# Side-chain swaps in a nanobody designed against a Paenibacillus DUF2508 protein

The helical site on the DUF2508 domain-containing protein from Paenibacillus posed a problem of mixed chemistry. Aromatic rings and isoleucines lay among charged and polar groups, so a binder had to cover nonpolar surface without stranding its polar neighbours. No binder described here was made or assayed, and all structures and outcomes were computed.

Target sequence: MDALQWTDRLRQEIYEAHLEWENANRFFDYALGKDQIDYAIYAIITAEKRYDSLLRTAKRACKSWSEWRAVQ

Starting nanobody (VHH): EVQLVESGGGVVQPGGSLRLSCAASGFTVSSHIMYWYRQAAGIERELIAAINRRGSTYYVDSVKGRFTISRDNSENTMYLQMNSLRAEDTGLYYCATISPGGFPGGFGYWGQGTLVTVSS

Here is the predicted structure of the unmutated complex.
């Protein structure tokens, strides 16, 4: 897998984590009762942890942020 | 310009109480989902409480019944009332809010944190 393909996959996954986070926060605003509130919060936490994991992976896979910016 | 400033941290004995403040500027606290996080030394930041725009709240099990999140629109400030404090509550406490444009580098705005130390 070349650096360009790797960067495109990682960019897509970061975008998906952001969408999940937005949707979970929107759901939290509409949540009724404890069960829906709990679900929304765990969805928010999950999206944040996925984003953090993806950033760690990006830093390990790219020697510098210059490589990341160059393929954007 | 969105800014969040935490205050009210300090050193307290087990069983004691503290009230943390999160002063907001650049937006109205009741118009945004607001969060409290804490971070103890050597571990990742933990979401401990949240309040949505309609006033519904969440608390992590370890603080439920002891901590209370609230907002005061006249002071544009969010609070965390912390009662029955324990040693495991020691850490740096952050308030946060979502921003639609909080990407990249995070999903929202955070303050610099206020330190809470619970020790005998």
């Amino acid at each position: 897998m070349d650096a360009l393909q790797w960067t495109d996959r990682l960019r897509q996954e970061i975008y998906e984590a952001h969408l999940e986070w937005e949707n979970a926060n929107r759901f939290f605003d509409y949540a009724l009762g404890k069960d829906q509130i709990d679900y929304a919060i765990y969805a928010i936490i999950t999206a944040e942890k996925r984003y953090d994991s993806l950033l760690r992976t990006a830093k390990r896979a790219c020697k510098s942020w210059s490589e990341w910016r160059a393929v954007q | 310009e969105v800014q969040l400033v935490e205050s009210g941290g300090g050193v307290v004995q087990p069983g004691g109480s503290l009230r943390l403040s999160c002063a907001a500027s650049g937006f109205t606290v009741s118009s945004h989902i607001m969060y409290w996080y804490r971070q103890a030394a050597g571990i990742e930041r933990e979401l401990i409480a949240a309040i949505n725009r309609r006033g519904s709240t969440y608390y992590v099990d370890s603080v439920k019944g002891r901590f209370t999140i609230s907002r005061d629109n006249s002071e544009n400030t969010m609070y965390l009332q912390m009662n029955s404090l324990r040693a495991e509550d020691t850490g740096l406490y952050y308030c946060a809010t979502i921003s639609p444009g909080g990407f990249p580098g995070g999903f929202g705005y955070w303050g610099q944190g206020t330190l809470v130390t619970v020790s005998s």

Numbering runs sequentially along each chain, not by an antibody scheme. Target residues are identified as such, and all others belong to the binder.

At the start, CDR1 and CDR2 gathered around target N25, F28 and D29, while CDR3 covered target H18, W21 and Y51. The framework also took part: Y37 hydrogen-bonded to target E48, E44 paired with target K49, and L47 rested against target I41 and I45. Each mutant was built on the running best, initially this design.

## CDR2 and the CDR3 loop

Mutant 1, S56A+P104L, was predicted to bind the target about as well as the starting design. CDR2 position 56 only grazed target F28 and I37, whether serine or alanine. In CDR3, leucine brushed target R69 where proline had no steady partner, and F103 lost its packing against target Y51. Neither swap was kept.

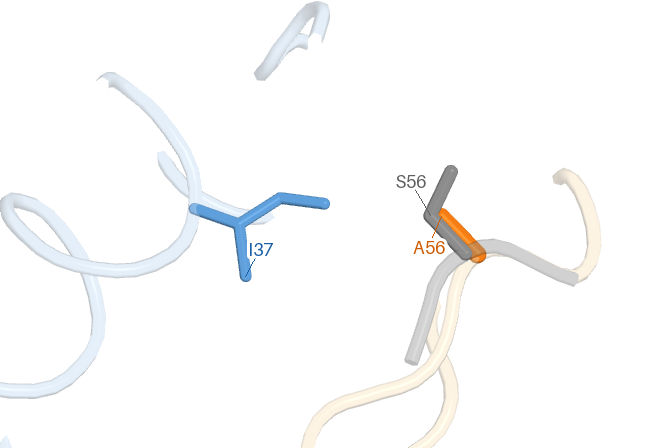
S56A near target I37, with the old side chain in gray, the new one in orange and the target in blue. Dashes in these pictures mark polar contacts in a single prediction; the text goes by what most predictions agree on, which may be fewer bonds.

In terms of predicted binding, mutant 2, N52L+P100S, was a large step backward from the running best. N52 in CDR2 had lain against target F28 and D29 and hydrogen-bonded to the backbone of the former, whereas P100 in CDR3 had no steady contact. The mutant could not be placed reliably. Leucine's inability to make that bond was a plausible cause, although removing the proline could also have altered CDR3.

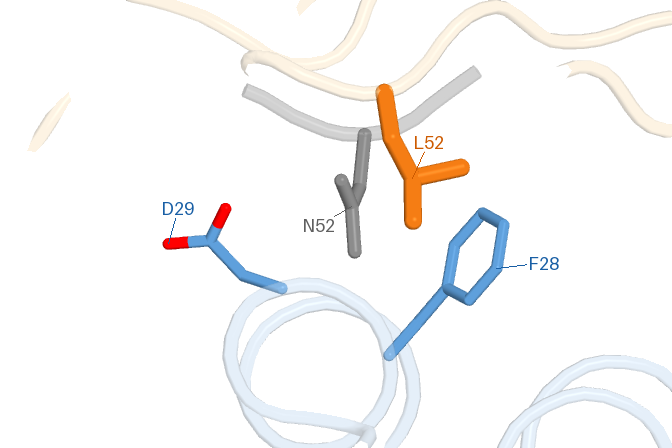
N52L beside target F28 and D29.

The computed binding call for mutant 3, Y58F, was essentially no change. This CDR2 ring still covered target I37 and I41 and also reached target Y42, while R54 lost its packing against target Y30. The hydroxyl appeared dispensable on this nonpolar patch, but the running best retained tyrosine.

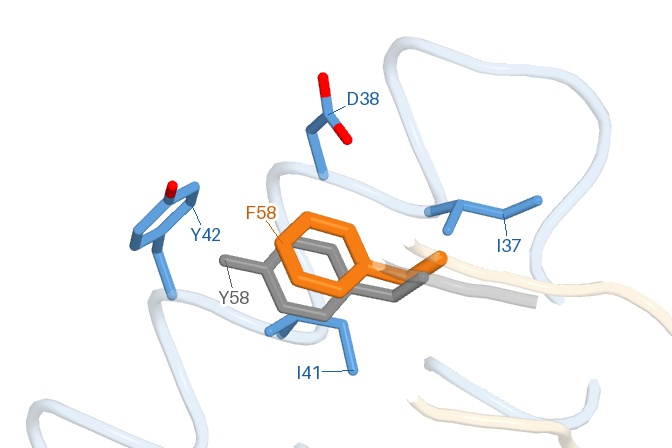
Y58F with target I37, D38, I41 and Y42.

In mutant 4, Y58R+F103S, modelled recognition of the target was far poorer than in the running best. Y58 had covered target I37 and I41, and F103 in CDR3 had met target H18 and Y51. No dependable binding arrangement emerged once both rings were gone. A charged side chain probably suited the isoleucines poorly, but the two effects could not be separated.

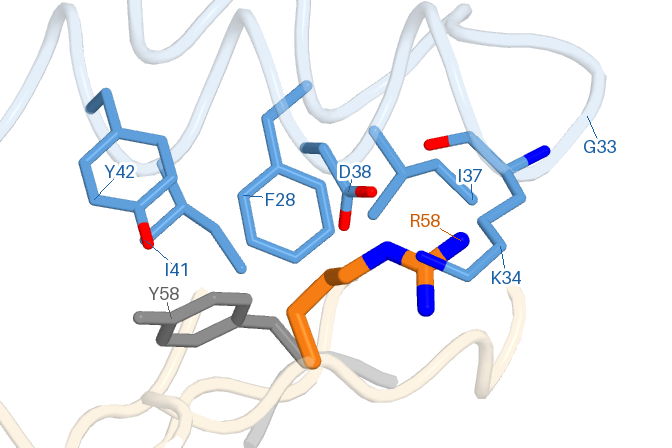
Y58R amid target residues including F28, K34, I37 and I41.

From the prediction, it would seem that mutant 5, S99G+G102R, left affinity for the target higher. In CDR3, S99 had skimmed target W21, and G99 only skimmed target H18 and W21. Position 102, previously without a steady partner, gained a backbone hydrogen bond to target Y51. Moving a flexible glycine along the loop may have helped the main chain settle there. Both swaps entered the running best.

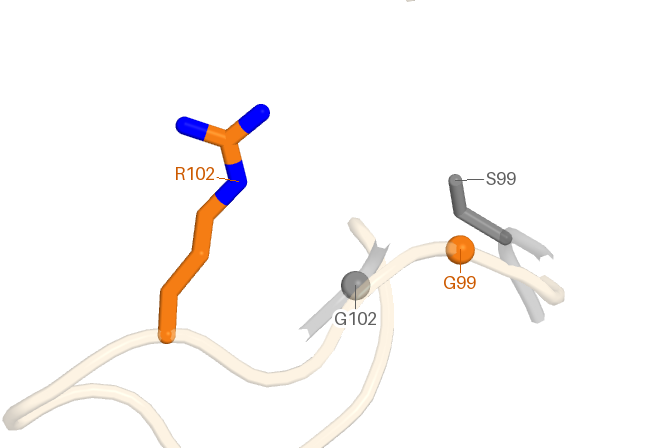
S99G+G102R, with the old binder overlaid on the new pose and no target residue close enough to draw.

## The loops facing target W21, D29 and Y51

With I33V, mutant 6, the modelled association seemed to deteriorate. Isoleucine in CDR1 had spanned target N25, F28 and D29, but the shorter valine reached only the last two. R54 also lost its bonds to the backbone of target D29 and A31. New contacts, from Y35 to target I44 and from R45 to target D52, apparently did not compensate.

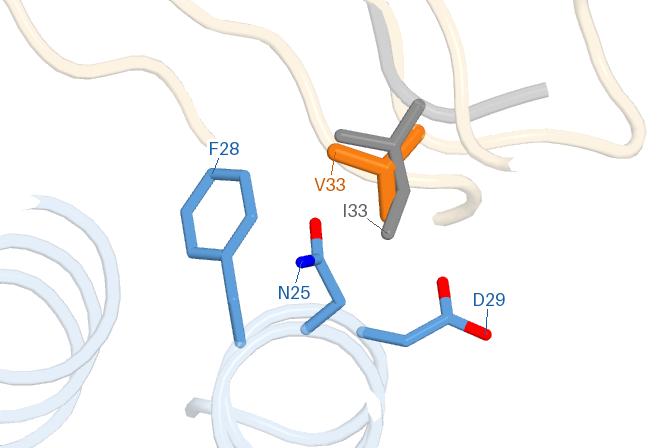
I33V against target N25, F28 and D29.

In mutant 7, F107P was predicted to make the nanobody bind worse. The CDR3 phenylalanine had nestled among target A17, H18, W21, E48 and Y51, of which proline retained only the tryptophan. Its small ring presumably could not fill the same space, and it may also have constrained the loop.

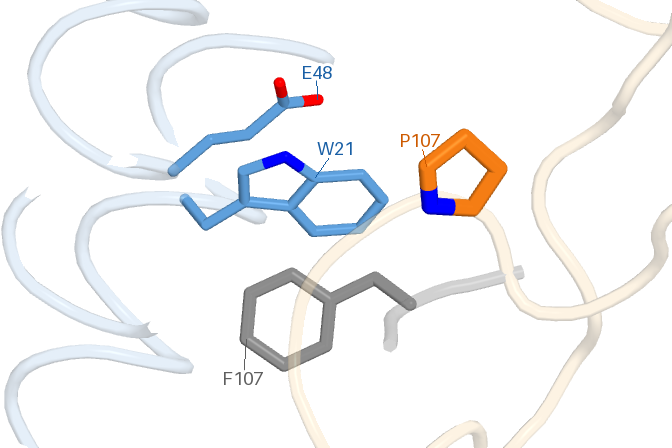
F107P near target W21 and E48, with the old binder overlaid on the new pose.

For computed binding, mutant 8, R53K, was neither a clear gain nor a clear loss. Lysine preserved this CDR2 position's salt bridge, packing and backbone hydrogen bond with target D29. Either positive side chain seemed adequate opposite the carboxylate, and arginine stayed.

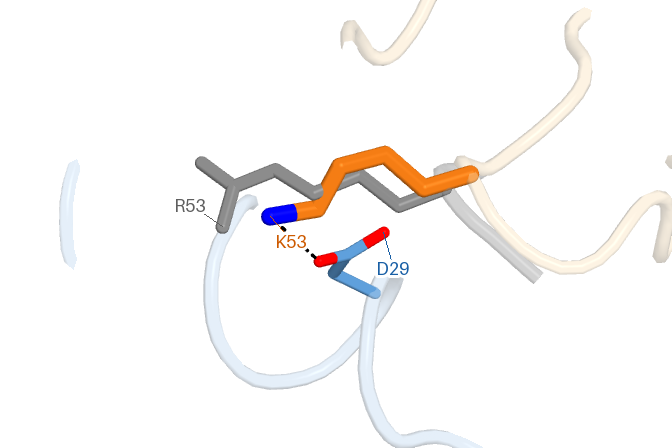
R53K opposite target D29.

The predicted binding call for mutant 9, R102G, was a loss. Restoring glycine removed the backbone hydrogen bond to target Y51 and left no steady contact. Because G99 remained, this reversion showed that R102 contributed in that background. The bond did not use the arginine side chain, so the benefit may have come from loop shape rather than charge.

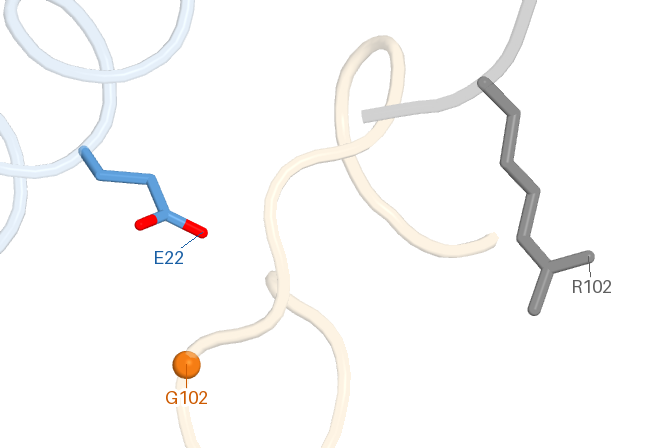
R102G near target E22, with the old binder overlaid on the new pose.

## The isoleucine patch and the aromatic surfaces

In mutant 10, Y58I, predicted recognition was poorer than in the running best. Isoleucine kept the contacts with target I37 and I41 and added target F28, but the binder shifted. V60 met target I41 and K64 moved clear of the like charge on target K34, while E44 lost its salt bridge to target K49. Since phenylalanine had been tolerated, a flat ring seemed to matter beyond hydrophobicity alone.

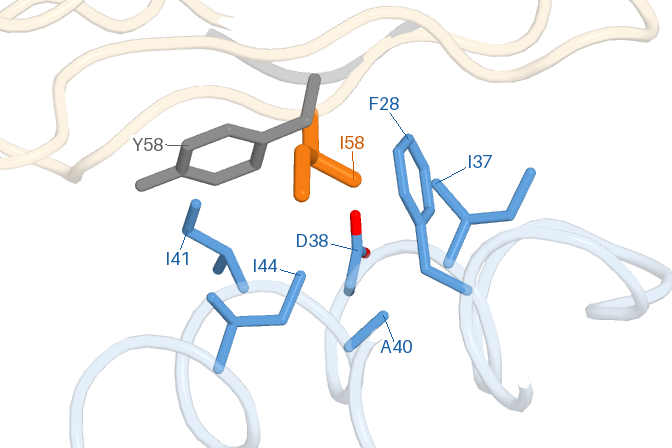
Y58I among target residues including F28, I37, I41 and I44.

Mutant 11, F107Y, appeared to leave the expected affinity lower. Tyrosine stayed against target W21 and Y51 but gave up target A17, H18 and E48. A hydroxyl needs room and, if buried, a hydrogen-bond partner, and this site may have offered too little of either.

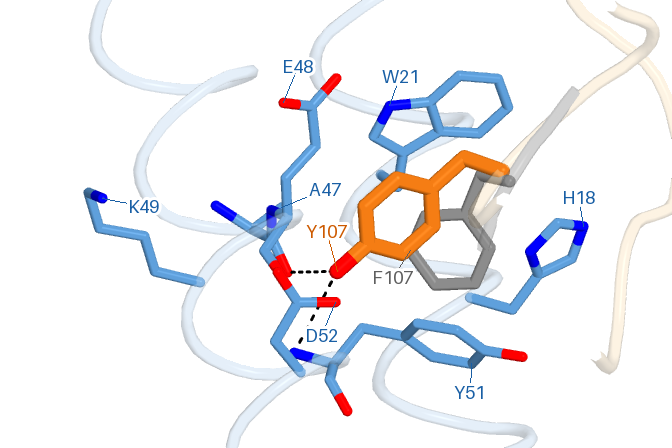
F107Y among target residues including H18, W21, E48 and Y51.

With I51K+G106V, mutant 12, the computed association seemed to weaken. Before and after, CDR2 position 51 only grazed target F28, and CDR3 position 106 only grazed target Y51. R54 lost its bond to the backbone of target A31, but the contacts otherwise explained little, and neither swap could be singled out.

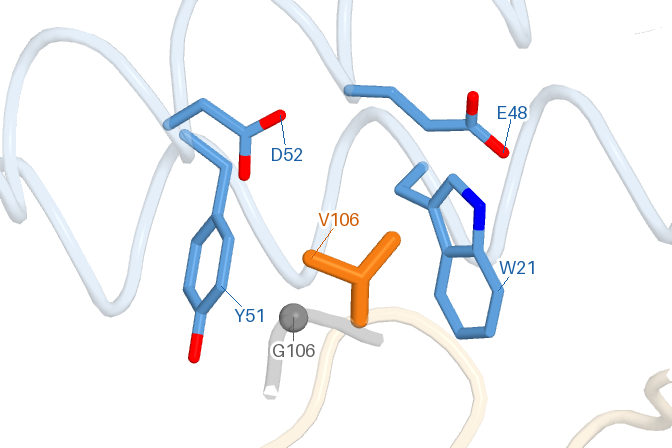
G106V near target W21, E48, Y51 and D52.

In mutant 13, N52Y was predicted to make the nanobody bind far worse. Asparagine had fitted against target F28 and D29 and bonded to the target backbone, whereas tyrosine gave no trustworthy placement. This lone swap implicated position 52 directly. Consistent with the earlier leucine mutant, it suggested a need for a compact polar side chain.

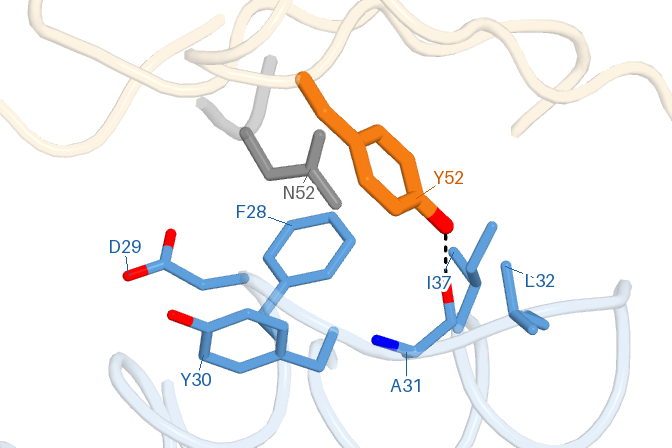
N52Y beside target residues including F28, D29, Y30 and A31.

## CDR3 and the contacts around target I44 and D29

In terms of modelled binding, mutant 14, F103G, was an improvement over the running best. In that design the F103 ring lay against target L55 and W68, rather than its starting partners. Glycine gave up this packing and formed a backbone hydrogen bond to target Y51, perhaps because its flexibility let the main chain approach. F103G was carried forward.

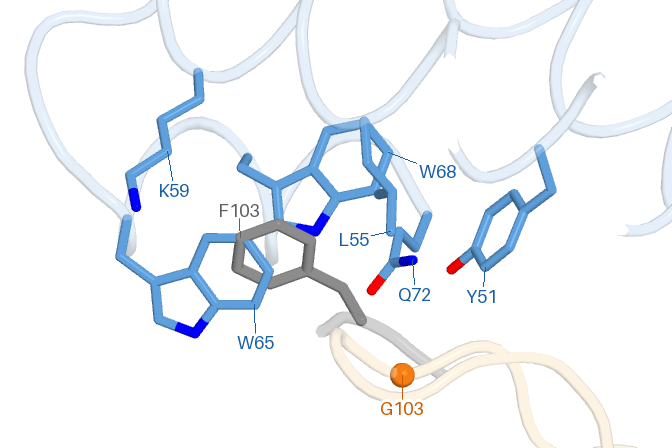
F103G with target residues including Y51, L55 and W68.

The computed binding call for mutant 15, Y35F+R54P, was a gain. CDR1 position 35 exchanged a hydrogen bond to target N25 for nonpolar contact with target I44. In CDR2, R54 had leaned on target Y30 and bonded to the backbone of target D29, Y30 and A31, whereas proline merely brushed target D29. Better packing or a stiffer loop may have outweighed the lost bonds, but neither swap was examined alone. Both joined the running best.

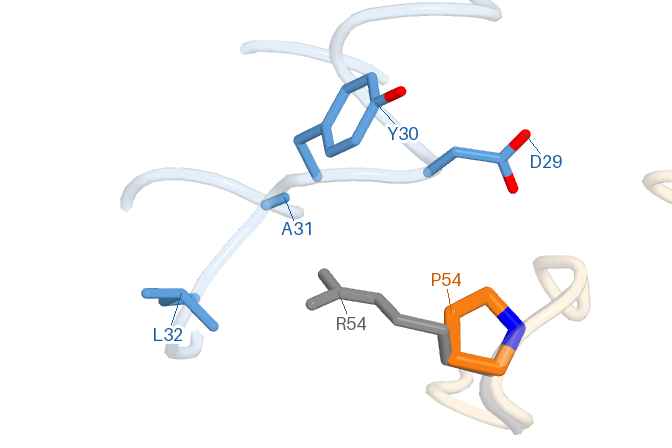
R54P beside target D29, Y30, A31 and L32.

In mutant 16, P54R+F107R, predicted recognition was far poorer than in the running best. R54 regained bonds to the backbone of target D29 and A31, but R107 held none of the phenylalanine's contacts. The binder shifted, costing Y37 its packing against target E48, L47 its contact with target I41, and R102 a hydrogen bond it had acquired to target H18. Given the other swaps at 107, losing that ring was the likelier cause, although it was not isolated.

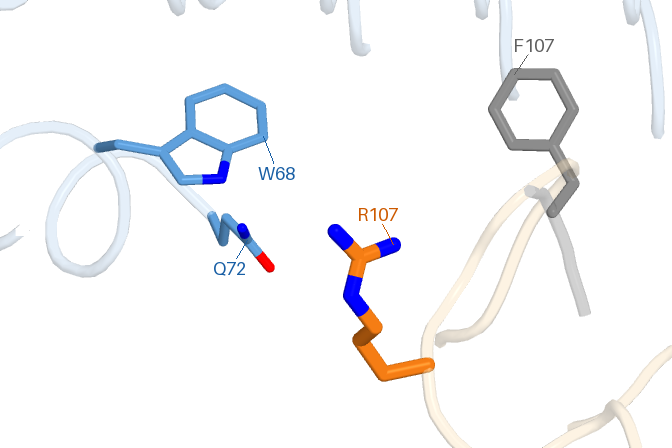
F107R with target W68 and Q72, the old binder overlaid on the new pose.

It would seem that mutant 17, F35W+G106P, left predicted affinity much lower. Tryptophan reached target I41 in addition to target I44, and proline pressed against target Y51, which glycine had only grazed. However, Y37 and L47 again lost packing against target E48 and I41, respectively, and R102 lost its bond to target H18. Added bulk or a stiffened CDR3 may have displaced these established contacts.

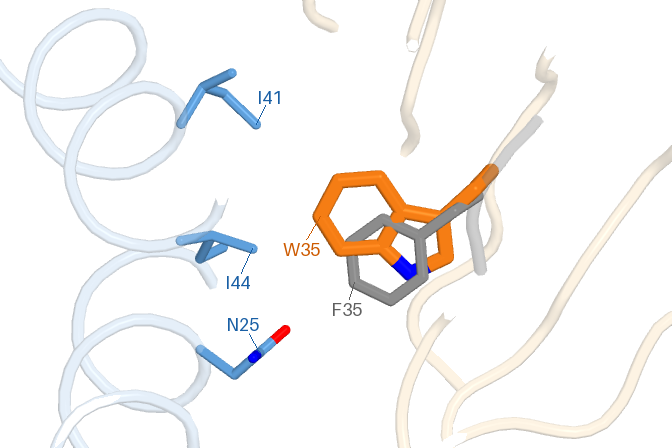
F35W near target N25, I41 and I44.

## The whole interface

The best design overall was mutant 15, which carried Y35F+R54P+S99G+G102R+F103G. It was predicted to bind far better than the starting nanobody, with a confidently modelled interface.

Final sequence: EVQLVESGGGVVQPGGSLRLSCAASGFTVSSHIMFWYRQAAGIERELIAAINRPGSTYYVDSVKGRFTISRDNSENTMYLQMNSLRAEDTGLYYCATIGPGRGPGGFGYWGQGTLVTVSS

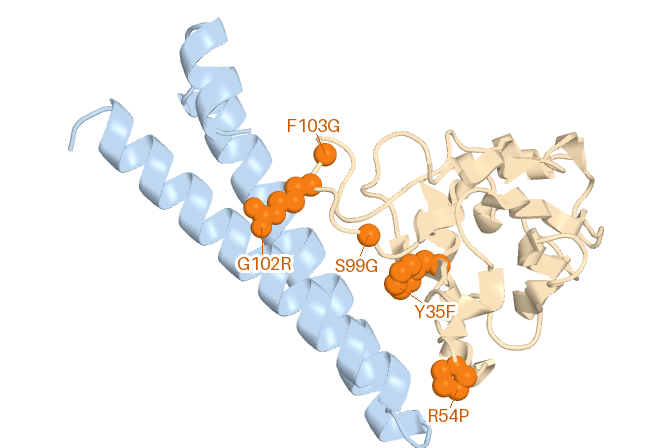
The final complex, with the target in pale blue, the binder in pale orange and side chains that differ from the start as orange spheres.

The predictions favored closely fitted nonpolar side chains: phenylalanine at 107 among target H18, W21 and Y51, isoleucine at 33 across target N25, F28 and D29, and tyrosine or phenylalanine at 58 over target I41. On the polar side, they favored asparagine at 52 for the backbone of target F28, and arginine or lysine at 53 for target D29. Y37, E44, L47, A50 and I98 also formed part of the interface but were never varied.

In CDR3, the models preferred arginine at 102 and glycine at 103, both bonding through their backbones to target Y51. F35 and P54 were favored as a pair, and the separate value of G99 remained unknown.

The predictions argued against shortening I33, removing the ring at 58, placing a bulky residue at 52, or replacing F107 even with tyrosine. They also disfavored both pairs that replaced G106. New contacts were a poor guide when they came at the expense of those already in place.